# Designing a minibinder against a Heyndrickxia minor capsid protein

Target, a minor capsid protein from Heyndrickxia (possibly one domain of it): MISVQVDIGNIPKRIDKAIAYGLYVTSEQVRKDCNYYIPKDQGTLERSSFQASDLQRGEIVWDTPYARRLYYHPEYNFSKDKNPHARGLWFEEAKATRGSQWRTVAQEGVKRGLDRE

Starting binder, 86 residues: NKKARRLLKKFHRKVDRIAKEELMSVFTPEGVEELEEEEEEEEEEDKKSFGARILLRLLKRRLQRKKKRVERKMKREKKKVERELQ

Predicted complex (target, then binder):
Amino acid sequence: MISVQVDIGNIPKRIDKAIAYGLYVTSEQVRKDCNYYIPKDQGTLERSSFQASDLQRGEIVWDTPYARRLYYHPEYNFSKDKNPHARGLWFEEAKATRGSQWRTVAQEGVKRGLDRE
Amino acid sequence: NKKARRLLKKFHRKVDRIAKEELMSVFTPEGVEELEEEEEEEEEEDKKSFGARILLRLLKRRLQRKKKRVERKMKREKKKVERELQ
């Protein structure tokens, strides 16, 4: 008796790559859309999101000692000199404004990653 | 043999379709609604990501769940083709 085996190929690996790519491009867009609202003087808060984030893992972090204070106090009078859009709760505002675009970016990223064979 | 090559081409096309359908189901209106419901239920110690990590983690988790579903469907299709080739 001869047993026949069919090779699945690299489909699971292709799926992993597609998911990773979709997550990366989505994370990049989310960071950009949040930073549109970032309180800004010398740019340290925004810059920390580039230094502390791990977009490959979907981790976006604003890593300064004062980040939580500024985020959770939208009633503060934020300077508009360097960023006229500065505010607290910047993730919530970006999501409310751009959430549908994030989903589109994610969908197209996963699709493009899957079609790349 | 021609029959074997034809069956394998059909198998690979079907698996590609299954993978696309399962992964894209995350982005249908129903899939998006489920993601939003999970996001509202999630609570996370804030590590200065203010919700962005939750959103992206849930998206990744749903896609990985679909990957496992694709793998199960692939295994069933593989067995069907193997029986047809014997």

The site is largely helical. Binder helices 1 and 3 cover a hydrophobic stretch including target Ile11, Ile15, Val110 and Leu114, while helix 2 faces target Lys95 and Arg103. The loop before helix 3 reaches an aromatic patch around target Trp62.

All structures and outcomes here are computed, and none comes from a binding measurement. Each trial mutates the parent, meaning the best design so far.

## Trial 1: L23I, E39R

L23I with E39R gives a poorer predicted binder. Binder Ile23 loses the leucine's contact with target Val110, and Arg39 replaces a salt bridge to target Lys95 with a neighboring positive charge. Either could be responsible.

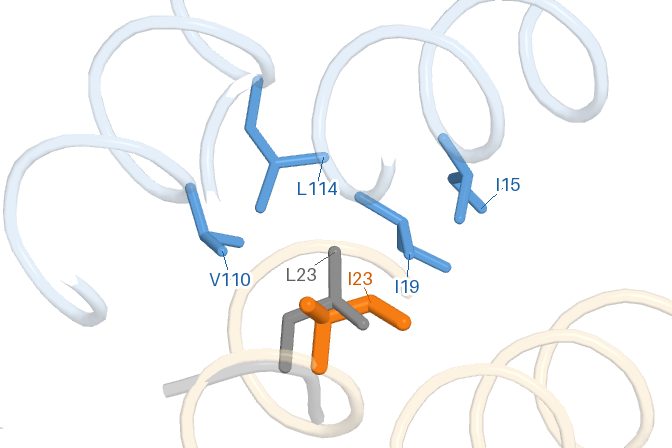
L23I with target Ile15, Ile19, Val110 and Leu114; the old side chain is gray, the new one orange and target residues blue. These views use one predicted model apiece and draw its polar contacts as dashes; the text counts only contacts that most of the models share.

## Trial 2: E39I, V81I

E39I and V81I also make a poorer predicted binder. Binder Ile81 meets target Val6 as valine did, so the likelier cost is at position 39, where isoleucine cannot pair with the charge of target Lys95.

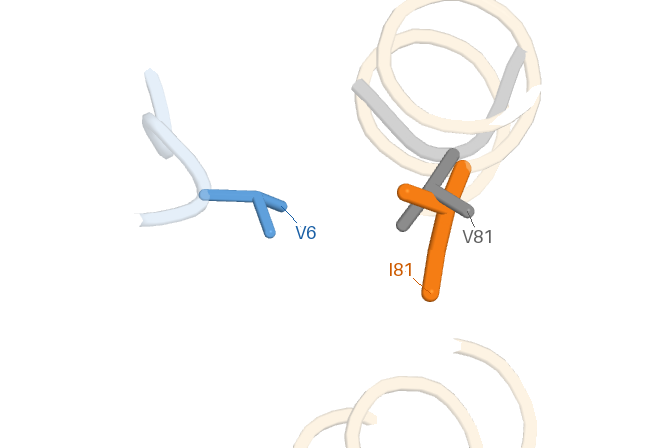
V81I beside target Val6.

## Trial 3: F50G, E82K

With F50G and E82K, predicted binding is about unchanged. Glycine gives up binder Phe50's broad contact with target Trp62, Tyr71, Trp90 and their neighbors, and Lys82 drops a hydrogen bond to the target Val6 backbone. These interactions apparently matter less than their extent suggests.

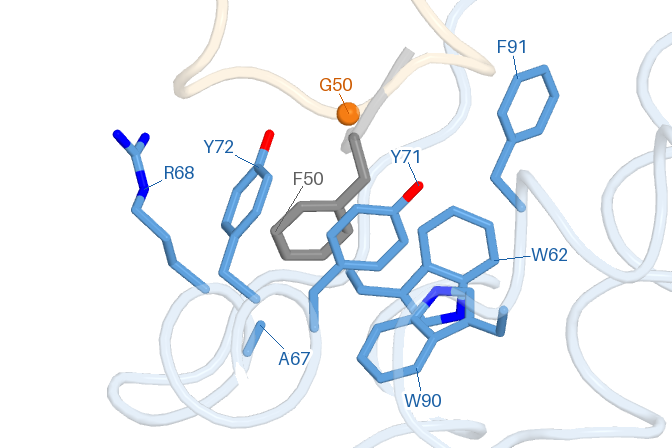
F50G with target Trp62, Tyr71, Tyr72 and Trp90.

## Trial 4: F11N, K67M, M74F

Combining F11N, K67M and M74F yields a far poorer predicted binder. Binder Asn11 lets go of target Val6, Met67 forfeits the salt bridge to target Asp16, and Phe74 keeps target Ile8 and Ile11 but loses Pro12. These neighboring losses may add up.

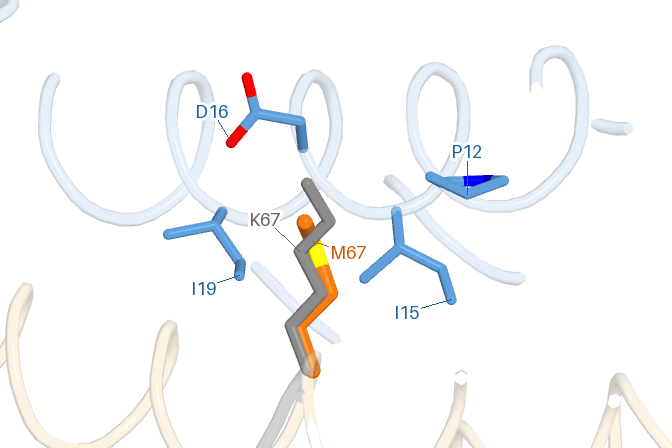
K67M with target Pro12, Ile15, Asp16 and Ile19.

## Trial 5: F50I, L85F

F50I plus L85F is a comparable predicted binder, and the parent stays. The smaller Ile50 retains target Trp62 and Tyr71 as the binder loop rearranges its hydrogen bonds. At the end of helix 3, Phe85 simply inherits the contact with target Val4.

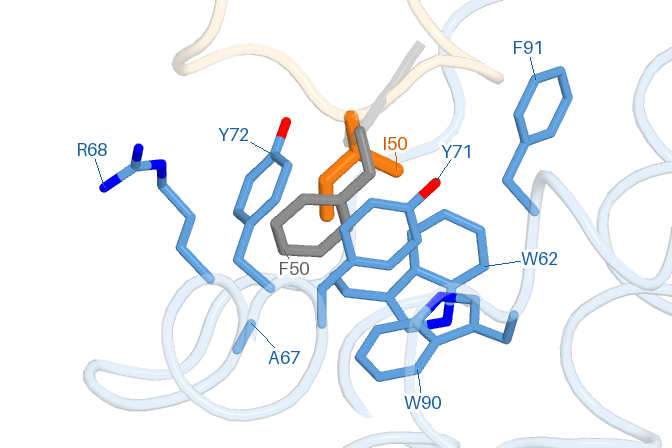
F50I with target Trp62, Arg68 and Tyr71.

## Trial 6: G51W, K67F

The G51W, K67F variant is a poorer predicted binder. Binder Trp51 only grazes target Tyr72. Phe67 adds contact with target Ile19 but, like methionine, sacrifices the Asp16 salt bridge, suggesting that the lysine's charge is useful.

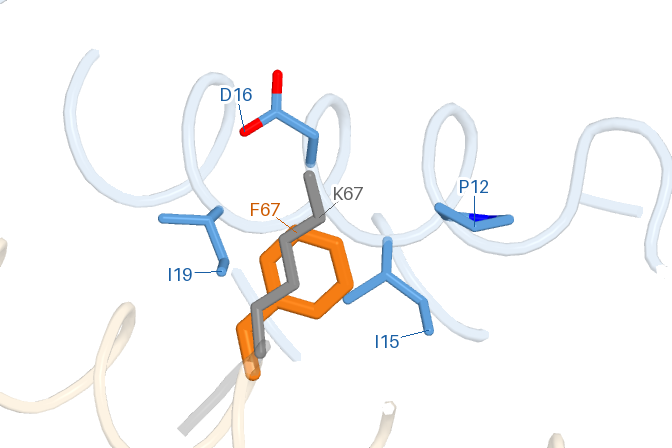
K67F with target Pro12, Ile15, Asp16 and Ile19.

## Trial 7: V32E, F50L, E82K

Together, V32E, F50L and E82K produce a poorer predicted binder. Binder Glu32 touches target Arg103 without forming a salt bridge, and binder Glu36 loses its own bridge there. Leu50 gives up target Trp62 and Trp90, and Lys82 the hydrogen bond to target Val6. Trial 3 tolerates similar losses, casting some suspicion on Glu32.

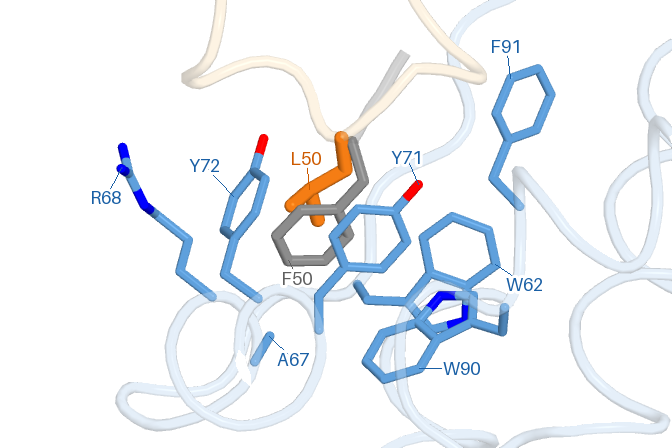
F50L with target Trp62, Arg68, Tyr71 and Tyr72.

## Trial 8: R53S, L55Y

R53S and L55Y give a better predicted binder, which becomes the parent. Early in helix 3, Ser53 hydrogen-bonds to the target Ile60 backbone, whereas arginine only brushed that loop. Binder Tyr55 keeps target Phe91 and Trp102 and also reaches Lys95, plausibly because a ring with a polar tip suits this mixed surface. Either mutation could carry the gain.

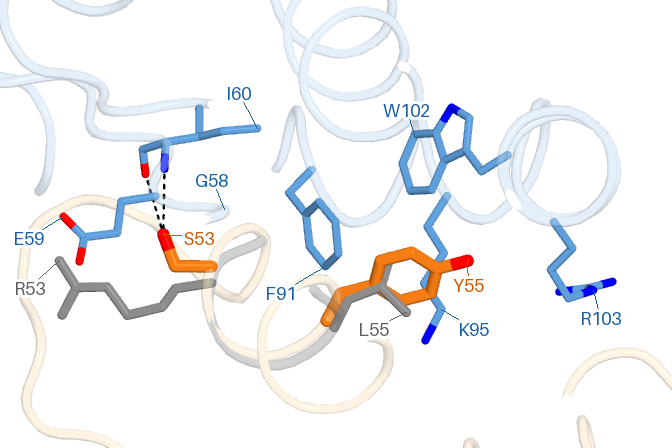
L55Y and R53S with target Ile60, Phe91, Lys95 and Trp102.

## Trial 9: A52Y, M74K

Adding A52Y and M74K makes a poorer predicted binder. Binder Tyr52 loses target Ile60, and binder Lys48 its backbone hydrogen bond to target Trp62, perhaps through crowding near binder Phe50. Lys74 brings charge to a hydrophobic surface, keeping target Ile8 but losing Ile11 and Pro12.

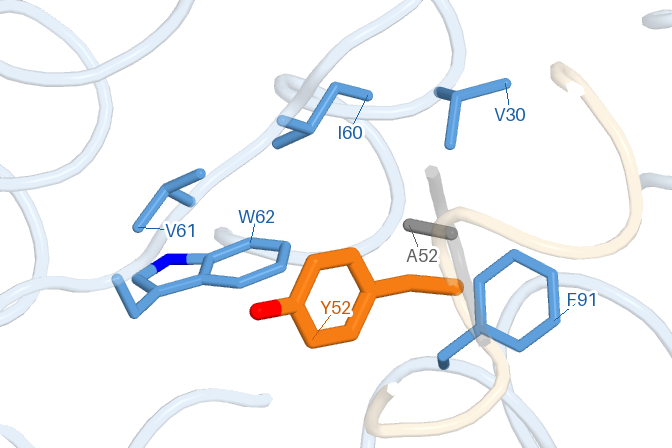
A52Y with target Ile60, Trp62 and Phe91.

## Trial 10: F27E, M74F

F27E and M74F leave predicted binding about level. Binder Glu27 abandons target Ala106 and Gln107, but nearby backbone hydrogen bonds to Gln107 may compensate. Phe74 trades target Pro12 for Ile15, and its tolerance here makes it a weaker suspect in trial 4.

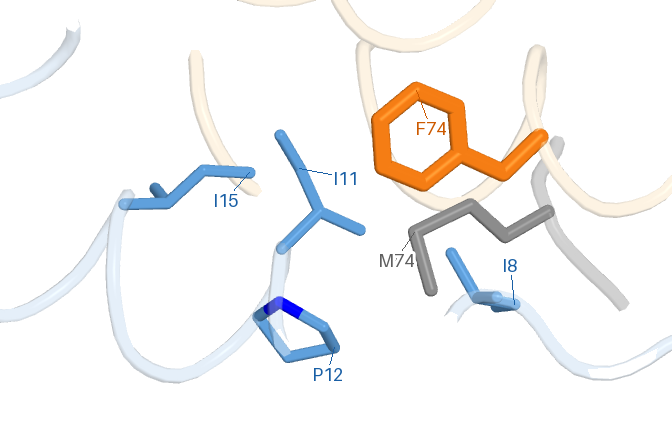
M74F with target Ile8, Ile11, Pro12 and Ile15.

## Trial 11: F11I, V15L

F11I with V15L is about as good a predicted binder as the parent. In helix 1, Ile11 loses target Val6, while the longer Leu15 spans target Ile8 and Ile11. The effects may cancel, and neither mutation is kept.

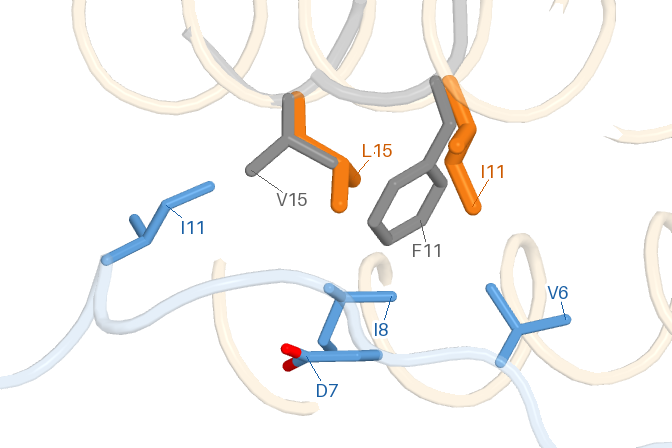
V15L and F11I with target Val6, Ile8 and Ile11.

## Trial 12: K20E, D46A

K20E and D46A result in a poorer predicted binder. Binder Glu20 gains a salt bridge to target Lys111 but sits near target Asp115, exchanging one repulsion for another. In the binder loop, Ala46 cannot maintain the salt bridge to target Arg68.

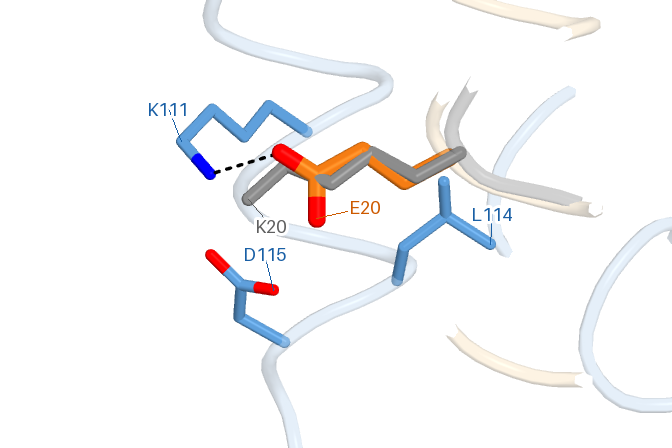
K20E with target Lys111, Leu114 and Asp115.

## Trial 13: F50M, L63M

With F50M and L63M, the design is a poorer predicted binder. Binder Met63 preserves contact with target Ile19 and Val110, while Met50 loses target Trp62 and Trp90. Since glycine's larger losses are tolerated in trial 3, the contacts offer no clear explanation.

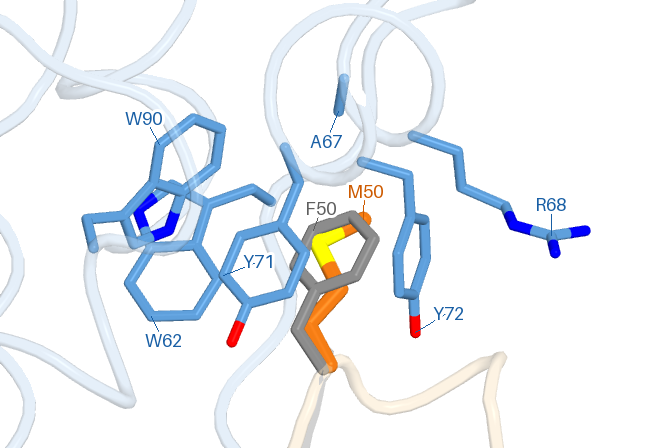
F50M with target Trp62, Arg68, Tyr71 and Trp90.

## Trial 14: F50T, A52F

F50T and A52F hardly move predicted binding. Binder Thr50 largely vacates the aromatic patch, while Phe52 meets target Trp62 and Tyr71, giving up alanine's contacts with Ile60 and Phe91. One ring may be standing in for the other.

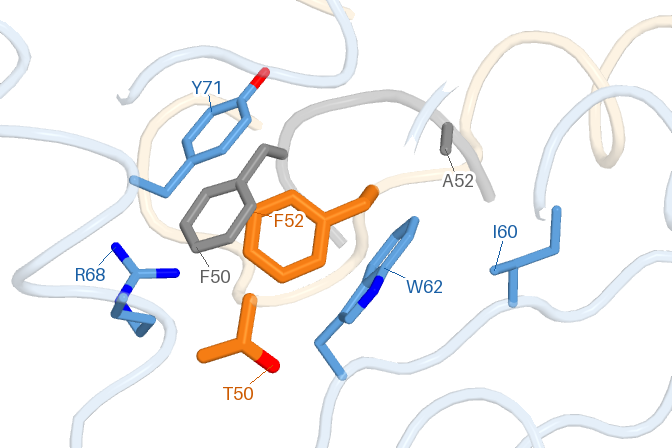
F50T and A52F with target Ile60, Trp62, Arg68 and Tyr71, the old binder overlaid on the new pose.

## Trial 15: A19L, V32Y, E82M

A19L, V32Y and E82M make a better predicted binder, and all carry forward. Alanine touched only target Ile15, whereas binder Leu19 also reaches target Arg14 and Leu114, plausibly filling spare room. Binder Tyr32 stays against target Arg103, and Met82 gives up the contacts with target Val4 through Val6. Their separate contributions are unresolved.

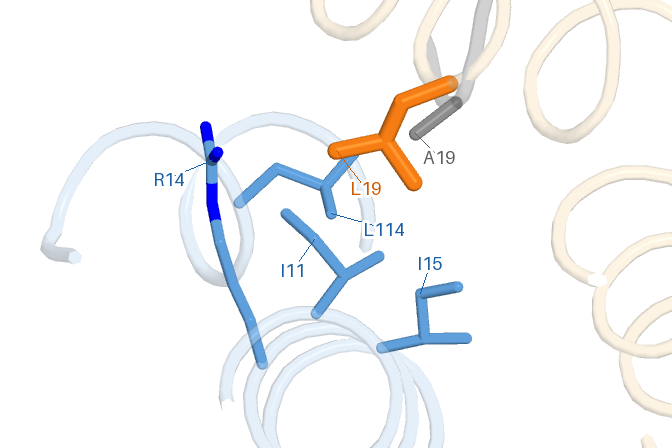
A19L with target Ile11, Arg14, Ile15 and Leu114.

## Trial 16: Y32Q, F50W, A52F

The Y32Q, F50W, A52F variant is a far poorer predicted binder. Binder Gln32 and Phe52 keep their predecessors' partners, but Trp50 loses target Tyr71 and Tyr72, and binder Asp46 separates from target Arg68. Large rings at both 50 and 52 may crowd the loop, though Gln32 could contribute too.

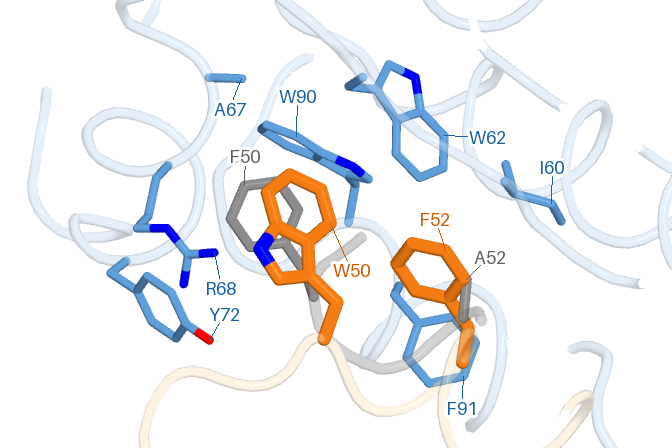
F50W and A52F with target Trp62, Arg68, Trp90 and Phe91.

## Trial 17: L8Y, F50S

L8Y with F50S is a better predicted binder and the new parent. Binder Tyr8 rests on target Val4 as leucine did. Ser50 sheds most of the aromatic patch but keeps target Trp62 and hydrogen-bonds to the Ile60 backbone. That bond may outweigh the lost packing, although serine is not tested alone.

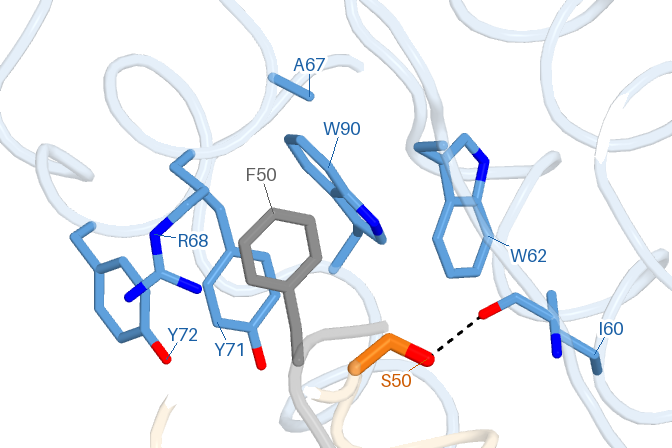
F50S with target Ile60, Trp62, Tyr71 and Trp90.

## Trial 18: S53Q, L56M, V70I

S53Q, L56M and V70I give a similar predicted binder, so the parent stands. Binder Met56 keeps leucine's partners, including target Leu23 and Ile60, and Ile70 stays on target Ile15. Positions 50 and 53 both lose their hydrogen bonds to target Ile60, possibly offset by binder Leu59 settling against target Leu23 and Thr26.

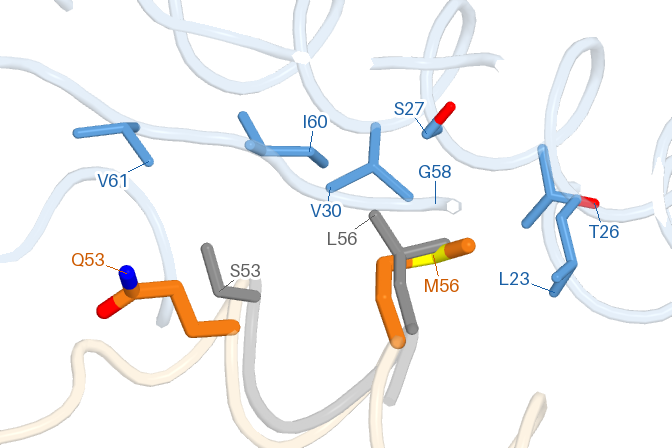
L56M and S53Q with target Leu23, Thr26, Ile60 and Val61.

## Trial 19: A52F, Y55V, L59F

A52F, Y55V and L59F produce a far poorer predicted binder, and the pose shifts. Binder Phe52 moves from target Ile60 and Phe91 into the aromatic patch, Val55 loses target Val30, Phe91 and Trp102, and Phe59 gains target Leu23 and Ala106. Removing the tyrosine while adding bulk on either side may unseat helix 3.

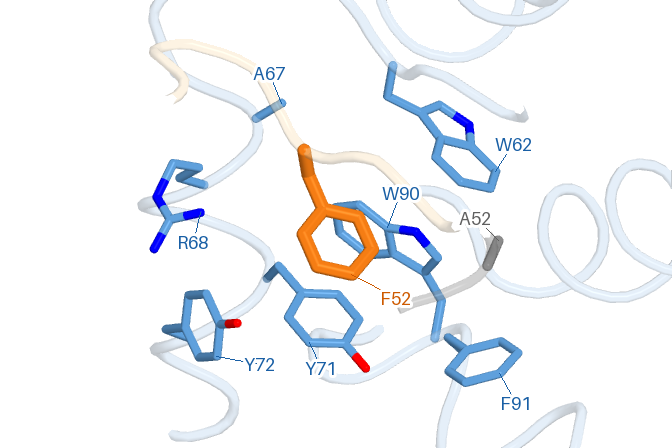
A52F with target Trp62, Tyr71, Tyr72 and Trp90, the old binder overlaid on the new pose.

## The final design

The best design comes from trial 17 and carries L8Y, A19L, V32Y, F50S, R53S, L55Y and E82M. It is a far better predicted binder than the start, with a confidently modelled interface.

Final sequence: NKKARRLYKKFHRKVDRILKEELMSVFTPEGYEELEEEEEEEEEEDKKSSGASIYLRLLKRRLQRKKKRVERKMKREKKKVMRELQ

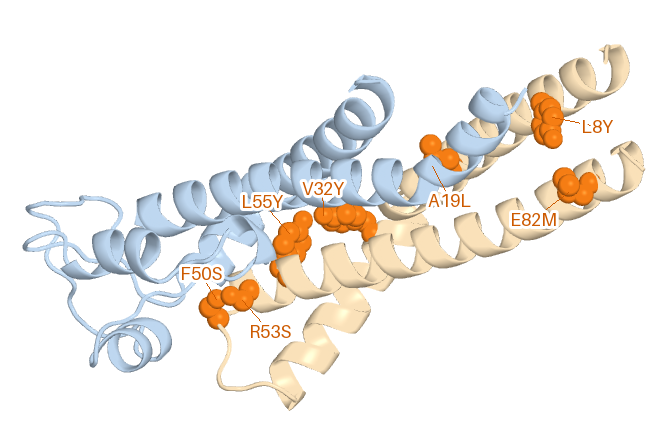
The final complex, with the target pale blue, the binder pale orange and side chains that differ from the start as orange spheres.

## What this target wants

The predictions favor hydrophobic side chains at binder positions 19, 23, 63 and 70 against the surface formed by target Ile15, Ile19, Val110 and Leu114, and at 56 against target Leu23 and Ile60. Near target Ile60 and Trp62, they favor small binder residues (Ser50, Ala52 and Ser53), followed by Tyr55 against target Phe91 and Trp102. Binder Glu39 and Lys67 supply matching charges for target Lys95 and Asp16.

The predictions argue against removing those salt bridges, placing large rings at both 50 and 52, or shrinking Tyr55 while enlarging its neighbors. Broad packing from position 50 and contacts from position 82 appear dispensable. Because every trial combines mutations, these individual preferences remain inferences.